# Editing a minibinder against a GGDEF family protein

The starting design is a 68-residue minibinder that lays its first two helices against a helical face of its target, a GGDEF family protein from Pseudomonadota.

Starting design: QKNFKSPRMKKVFQALKELLQSLLKQLKNSSDSPEYKIIKKKAKRLLERFKELFEDNGFYFFFFVDDQ

Target: MGRAARSHESDAPPSDPAMTSREAARMLGVSITTAQMWMETGMLASWKTPGGHRRTRLSSVMSLLGHNGAKQSGPAAVQPAAVAQTPEAASTDEARQAPLMAQAKTGTQAEARFHRLTWLASELLEVPIALVTFQTAELQIFHAAHGLNIAATPRSWAFCNYADMDEDVFTVADASKDARFANNPMVTSAPFIRFYAAVPLMYQGKAFGSLCIIDTEARLLRSQERRALQELAALATDMMALQLMELQQH

Folding the sequences together gives this model.
Amino acid sequence: MGRAARSHESDAPPSDPAMTSREAARMLGVSITTAQMWMETGMLASWKTPGGHRRTRLSSVMSLLGHNGAKQSGPAAVQPAAVAQTPEAASTDEARQAPLMAQAKTGTQAEARFHRLTWLASELLEVPIALVTFQTAELQIFHAAHGLNIAATPRSWAFCNYADMDEDVFTVADASKDARFANNPMVTSAPFIRFYAAVPLMYQGKAFGSLCIIDTEARLLRSQERRALQELAALATDMMALQLMELQQH
Amino acid sequence: QKNFKSPRMKKVFQALKELLQSLLKQLKNSSDSPEYKIIKKKAKRLLERFKELFEDNGFYFFFFVDDQ
């Protein structure tokens, strides 16, 4: 009689194969160097074989892409499906009040340092939200976040899509009055972005992501605030370069 | 009126100090590849710059000097 499947027993996926950094890069739409960086920094869960090569699981890659694995573990993948929807207002408000530690629960010292960096940016620049972001073809991924409890958004929601490659600091004084962003879901719904500024993070001559600050009130970025953001972005770049050098020692 | 910074800025200085100390400790344990030497030099310069901020009473000096 089979009724059912209402629970499950579910089908774990038919196996959760191990994948190389090259295979992960292909699926994620990034360079092999970027995938290796994500694996070493803990953004993509991974391990090393006895021969020193990095591996990840298909389920981990799918979770980063926003697909559910068979027992999706957490709100870290917080649903890039939540990505298709408005970020929750509650996560915004509680994250503003919560200590940085509540959001830095990943496993590595490098991940903890990036979360601390976003807290520093939030406090120094007096903004409620600060992010270190990475981009794939489909997603803007929040490698570290203070003030938001979201792991990713669709790539089309990223403000930095409009940044000129040669700008030092990209800014938007009031996103609700900017034709590029006035209909952006993060502007019309929680977190109700108004002010945005970002500095690209560069590694080996390529931008791999951004350090961003965000406010729910319109403002201008003063010259000394611009300089402070650039210095924190340089620190983030140096932190990432150090992690990649440790990767290459294998 | 003078003083040591607001409580917020004092927390910022302490957290930045801890972050830089953690990086410096990691750099001391790294191999001596050319890339490590370059990054180590950059991190050391950044630490010295922020150490001056602690000794010169903070980010307010840093903020105002960059446009002068």
């Amino acid at each position: 009689m089979g009724r059912a499947a209402r629970s499950h027993e579910s089908d774990a996926p038919p196996s959760d194969p191990a994948m190389t950094s090259r295979e992960a890069a292909r699926m994620l739409g990034v360079s092999i160097t970027t995938a290796q960086m994500w694996m070493e920094t803990g953004m993509l869960a991974s391990w090393k074989t006895p021969g020193g090569h990095r591996r990840t699981r298909l389920s981990s890659v799918m979770s980063l892409l926003g697909h559910n694995g068979a027992k999706q573990s957490g709100p870290a993948a917080v649903q890039p499906a939540a990505v298709a929807q408005t970020p929750e207002a509650a996560s915004t408000d509680e994250a503003r009040q919560a200590p940085l530690m509540a959001q830095a629960k990943t496993g590595t010292q490098a991940e903890a340092r990036f979360h601390r960096l976003t807290w520093l940016a939030s406090e120094l620049l007096e903004v409620p939200i600060a992010l270190v972001t990475f981009q794939t073809a489909e997603l803007q991924i929040f490698h570290a976040a203070h003030g938001l409890n979201i792991a990713a958004t669709p790539r089309s929601w990223a403000f930095c899509n409009y940044a000129d490659m040669d700008e030092d600091v990209f800014t938007v004084a009031d996103a609700s009055k900017d034709a590029r962003f006035a209909n952006n879901p993060m502007v019309t719904s929680a977190p109700f972005i108004r002010f945005y500024a970002a500095v690209p993070l560069m590694y080996q001559g390529k931008a791999f992501g951004s350090l961003c600050i965000i406010d729910t009130e319109a403002r201008l970025l003063r010259s000394q605030e611009r300089r402070a953001l650039q210095e924190l972005a340089a620190l983030a770049t140096d932190m990432m370069a150090l992690q990649l050098m440790e990767l290459q020692q294998h | 009126q003078k003083n040591f910074k607001s409580p917020r800025m004092k927390k910022v200085f302490q957290a930045l100090k801890e972050l830089l100390q953690s990086l410096l400790k990691q750099l001391k344990n790294s191999s001596d590849s050319p890339e490590y030497k370059i990054i180590k030099k950059k991190a050391k310069r950044l630490l010295e710059r922020f150490k001056e901020l602690f000794e010169d009473n903070g980010f307010y000096f840093f903020f105002f000097v960059d446009d002068q």

Binder helix 1 runs from E123 on the target, across a hydrophobic patch that includes W119, L120, L235 and M239, to R113 and E246. Helix 2 follows the target from E231 to Q249. Throughout, residues numbered up to 68 are the binder's, and those with higher numbers are the target's. All structures and binding outcomes here are computer predictions, not measurements.

Each mutant is made from and compared with the parent sequence, meaning the best design so far. Its edits carry forward only if it becomes the new parent.

1. S22N with F62Y is computed to be unfavorable. In the parent, S22 on helix 1 hydrogen-bonds to R113, while F62 on helix 3 has no lasting contact with the target. The mutant cannot be placed reliably, so its contacts are unknown. A disturbed bond to R113 is plausible, but either edit could be responsible.

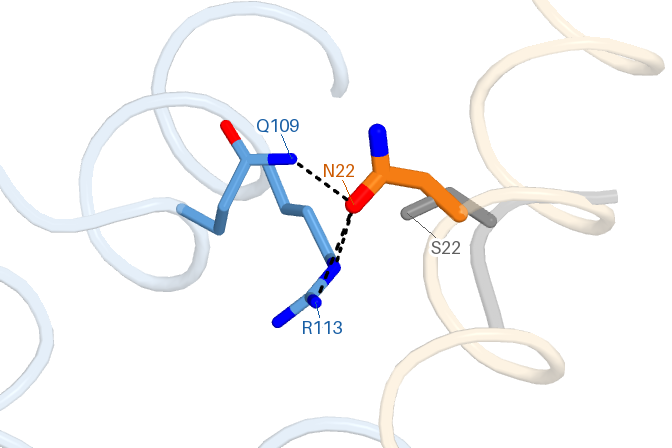
S22N near target Q109 and R113, with the old side chain in gray, the new one in orange and target residues in blue. Throughout, dashed lines are the polar contacts of just the one model drawn; only those that persist from model to model count as bonds in the text.

2. With A15D and Y36D, the modelled interaction gets weaker. A15 on helix 1 lies against W119 and L120, and Y36 on helix 2 covers L242 and M245 while hydrogen-bonding to Q249. No dependable binding mode emerges for the mutant. Both edits bring a carboxylate to nonpolar surface, where shedding water is probably costly.

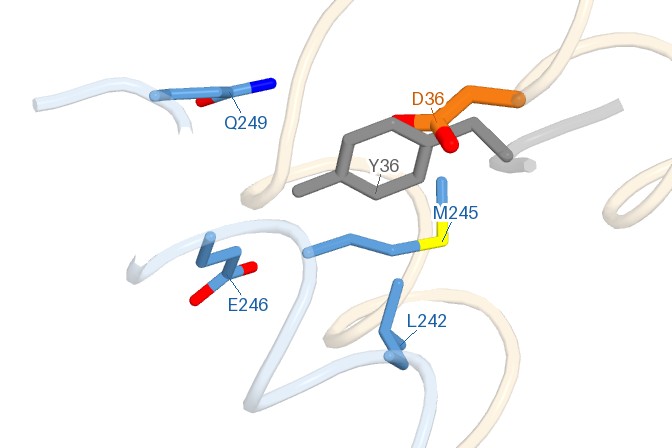
Y36D laid onto the parent's pose, with target L242, M245, E246 and Q249.

3. I39L increases predicted affinity, and the mutant becomes the parent sequence. On helix 2, leucine keeps the contacts isoleucine has with A241, L242 and M245 and also reaches D238. Elsewhere, L19 gains R116 and L117, and L46 gains A234, while E35 eases away from M245. Moving the side chain's branch outward may let both helices settle more closely.

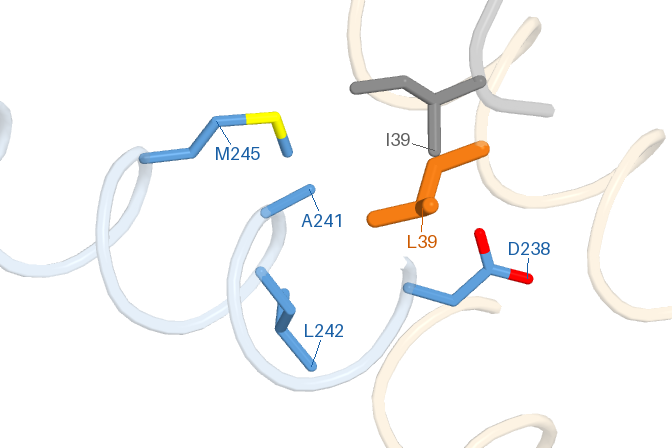
I39L among target D238, A241, L242 and M245.

4. L19I and E35Q together decrease predicted affinity. L19 on helix 1 nestles among R113, R116, L117, L235 and M239, whereas E35 on helix 2 only grazes M245. The mutant's position on the target is uncertain. A β-branched isoleucine may fit poorly in so crowded a site, though the two edits are not separated.

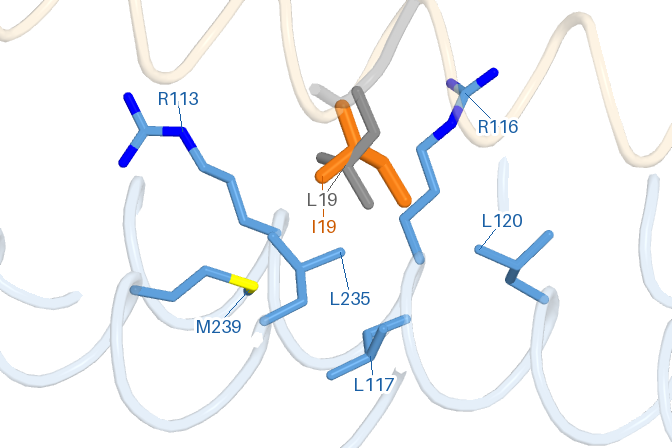
L19I with target R113, R116, L117, L120, L235 and M239.

5. Q1G with E18S weakens the modelled interaction. Neither Q1, in the N-terminal loop, nor E18, on helix 1, holds a persistent contact in this parent, although E18 pairs with R116 in the starting design. The mutant has no reliable placement, and the contacts do not explain the result.

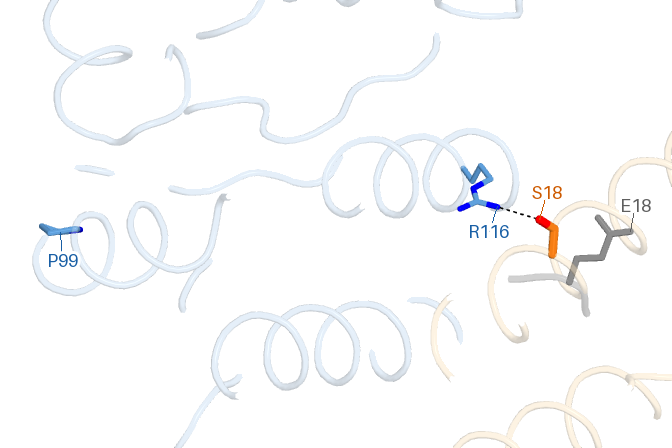
E18S near target P99 and R116.

6. S22E is computed to be favorable and enters the parent sequence. Serine's hydrogen bond to R113 gives way to a salt bridge with R116, and L19 loses its contact with that arginine. A longer, negatively charged side chain seems to suit this basic patch. The asparagine in mutant 1 offers no such charge.

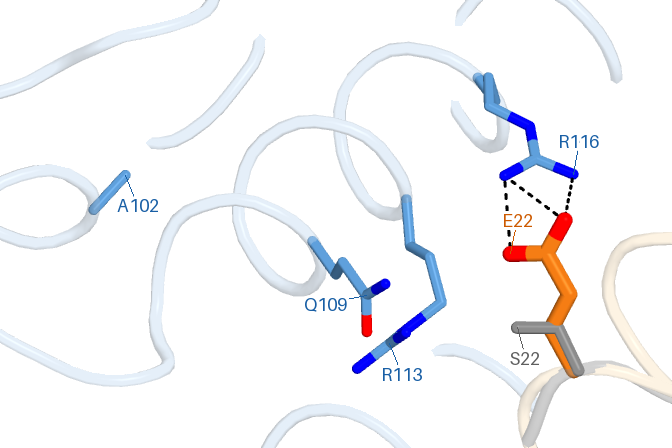
S22E with target A102, Q109, R113 and R116.

7. A15E makes the modelled interaction much weaker. In the parent, alanine just brushes R116, W119 and L120, while the mutant has no trustworthy bound arrangement. Even with an arginine nearby, glutamate is probably too large or too polar for a position facing tryptophan and leucine.

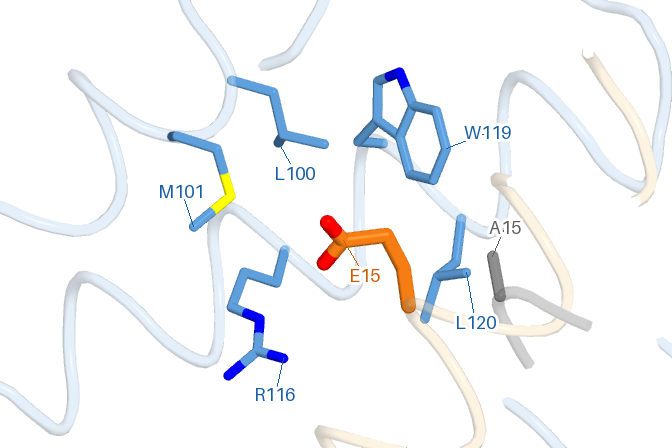
A15E with target L100, M101, R116, W119 and L120.

8. With L23Q and Q26R, both on helix 1, predicted affinity increases, and the pair carries forward. L23 only skims L235, D238, M239 and L242, whereas Q23 hydrogen-bonds to the backbone of D238 and rests against M239. R26 trades glutamine's hydrogen bonds to R113 and E246 for a salt bridge with E246. It keeps the L242 contact and lies along R113 despite their like charges. K2 also gains contact with E126. The new polar bonds may outweigh the repulsion, but neither edit can be credited alone.

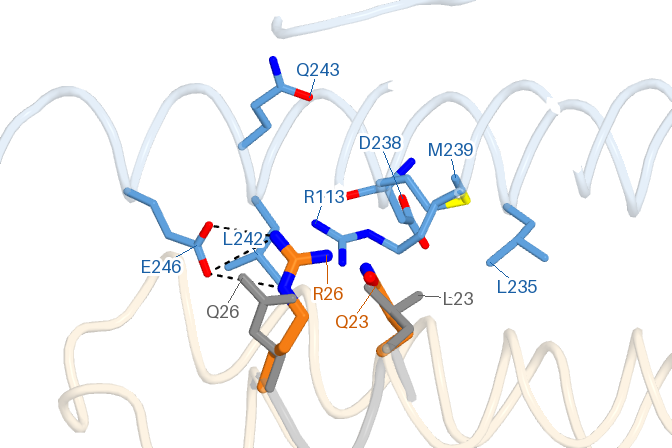
L23Q and Q26R with target R113, D238, M239, L242 and E246.

9. K17I leaves predicted affinity about the same, so the parent stays. Neither lysine nor isoleucine engages the target from this helix 1 position, which probably explains why the loss of charge matters so little.

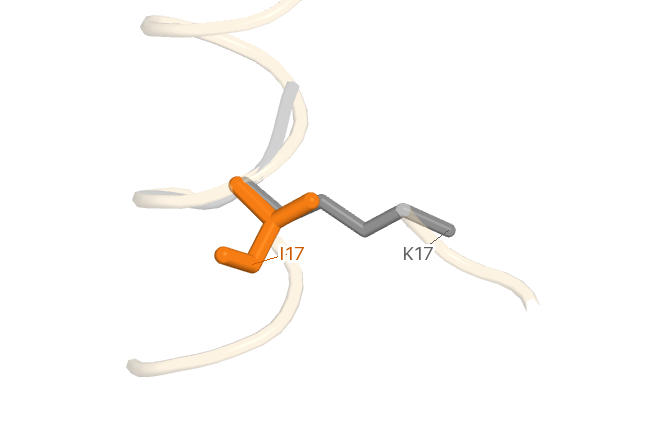
K17I, with no target residue close enough to be drawn.

10. L39H is computed to be strongly unfavorable. Leucine touches D238, A241, L242 and M245, but histidine retains only M245. L19 also loses R113, and new contacts of A15 with W119 and F54 with L124 evidently do not compensate. A flat, polar ring seems a poor match for a site that accepts isoleucine and prefers leucine.

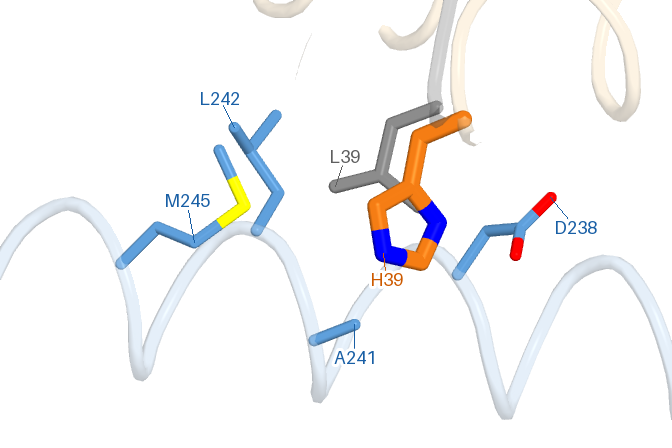
L39H among target D238, A241, L242 and M245.

11. R8Y with V65L strengthens the modelled interaction, giving a new parent sequence. R8 on helix 1 forms salt bridges with E123 and E126, while tyrosine lies against E123 and hydrogen-bonds to it. K2 now forms a salt bridge with E123, A15 meets W119, and F54 meets L124. Position 65 on helix 3 makes no stable contact with either side chain. The contacts point toward R8Y, although no mutant tests it alone.

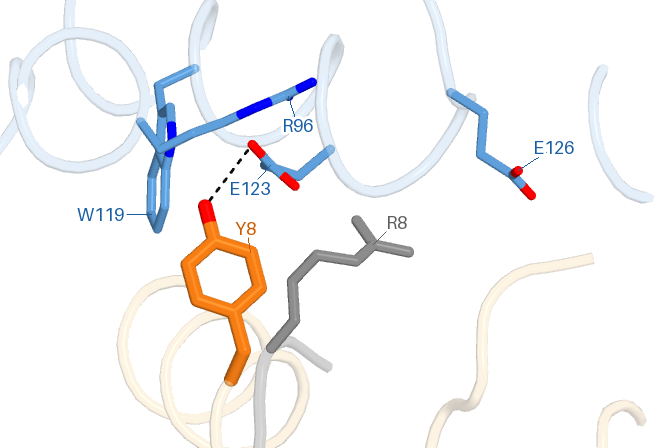
R8Y with target R96, W119, E123 and E126.

12. V12I and N57A are computed to be roughly neutral and are not kept. On helix 1, isoleucine touches W119, E123 and L124 just as valine does. On helix 2, alanine keeps only a trace of asparagine's contact with Q224. Both effects may be small, or they may cancel.

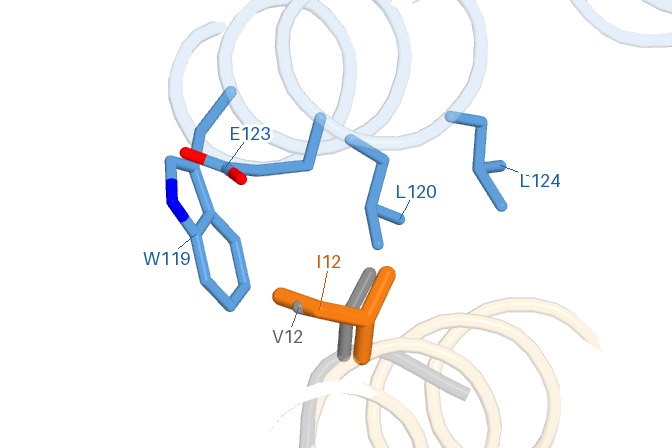
V12I against target W119, L120, E123 and L124.

13. With Q23S, predicted affinity decreases sharply. Glutamine reaches the backbone of D238 and lies against M239, and the serine mutant cannot be positioned with any certainty. Serine is probably too short to do either job, which suggests that reach matters here and polarity alone is not enough.

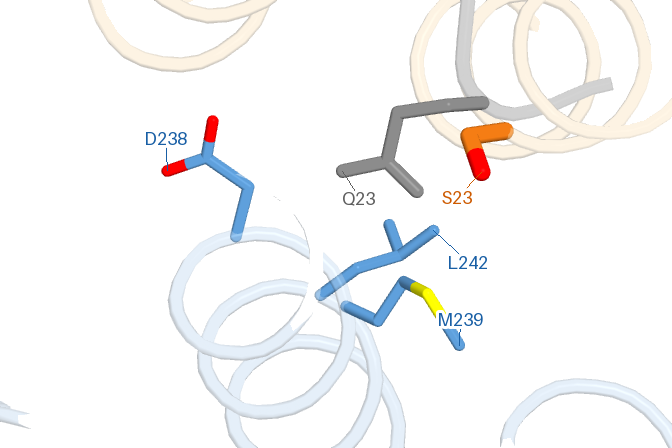
Q23S near target D238, M239 and L242.

14. N3E with L46R leaves the modelled interaction essentially unchanged, and the parent is retained. Loop position 3 has no regular partner before or after. On helix 2, R46 preserves leucine's contacts with A234 and L235 and adds salt bridges to E231 and D238. The cost of desolvating these charges may offset the gain, or N3E may mask it.

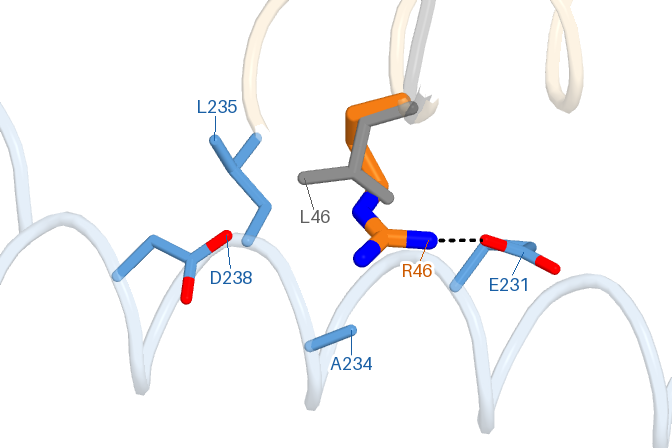
L46R with target E231, A234, L235 and D238.

15. A15E, now made in the parent carrying Y8, Q23 and R26, again decreases predicted affinity by a large margin. Alanine here sits against W119, and the mutant yields no credible placement. The same result in two backgrounds supports the inference that this site has little tolerance for a larger, acidic side chain.

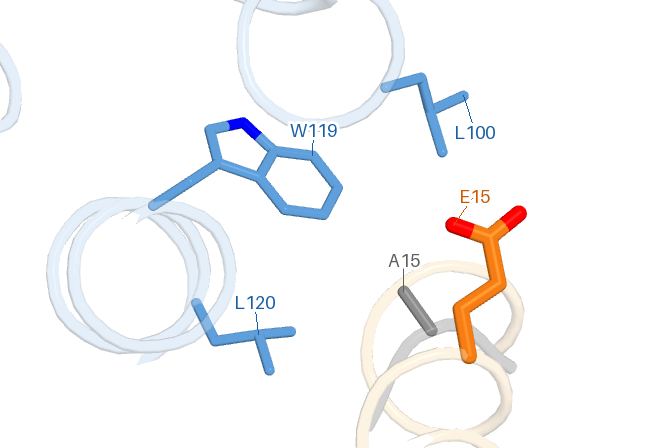
A15E laid onto the parent's pose, with target L100, W119 and L120.

The best design overall is mutant 11, which carries R8Y, S22E, L23Q, Q26R, I39L and V65L. Its modelled interaction is far stronger than that of the starting design, and its interface is predicted with confidence.

Final design: QKNFKSPYMKKVFQALKELLQEQLKRLKNSSDSPEYKILKKKAKRLLERFKELFEDNGFYFFFFLDDQ

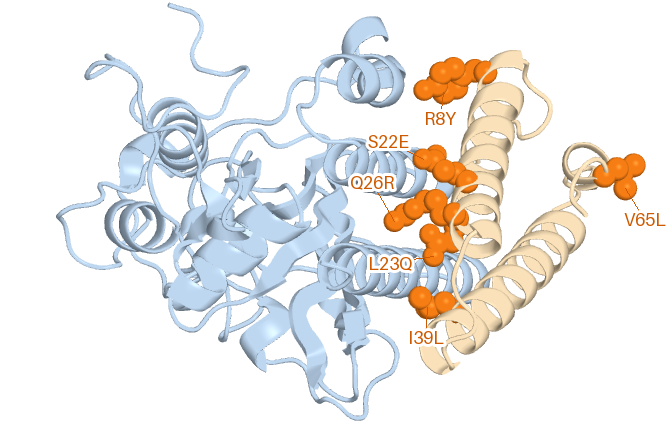
The whole final complex, with the target in pale blue, the binder in pale orange and the side chains that differ from the start as orange spheres.

Against this target, the predictions favor two helices with a nonpolar core and a polar rim. On helix 1, V12, F13, A15 and L16 cover target W119, L120 and L124, while L19 and L20 fill the area around L117, L235 and M239. L27, Y36 and L39 gather around target L242, with leucine the best of the residues tried at 39. L46, F50, L53 and F54 continue the nonpolar face along helix 2.

Around that core, the predictions favor an acid at 22 for target R113 and R116, and a side chain at 23 long enough to hydrogen-bond to the backbone of D238. Arginine at 26 facing E246 and tyrosine at 8 facing E123 are also favored, though each is tested only alongside another edit. Binder K2, K42, R49 and D56 supply opposite charges for target E123, D238, E231 and R227, respectively.

The clearest things to avoid are glutamate in place of the small alanine at 15, histidine at 39 and a short serine at 23. Paired edits also cast doubt on isoleucine at 19, asparagine at 22 and aspartate at 15 or 36. Extra salt bridges, as at 46, do not necessarily raise predicted affinity.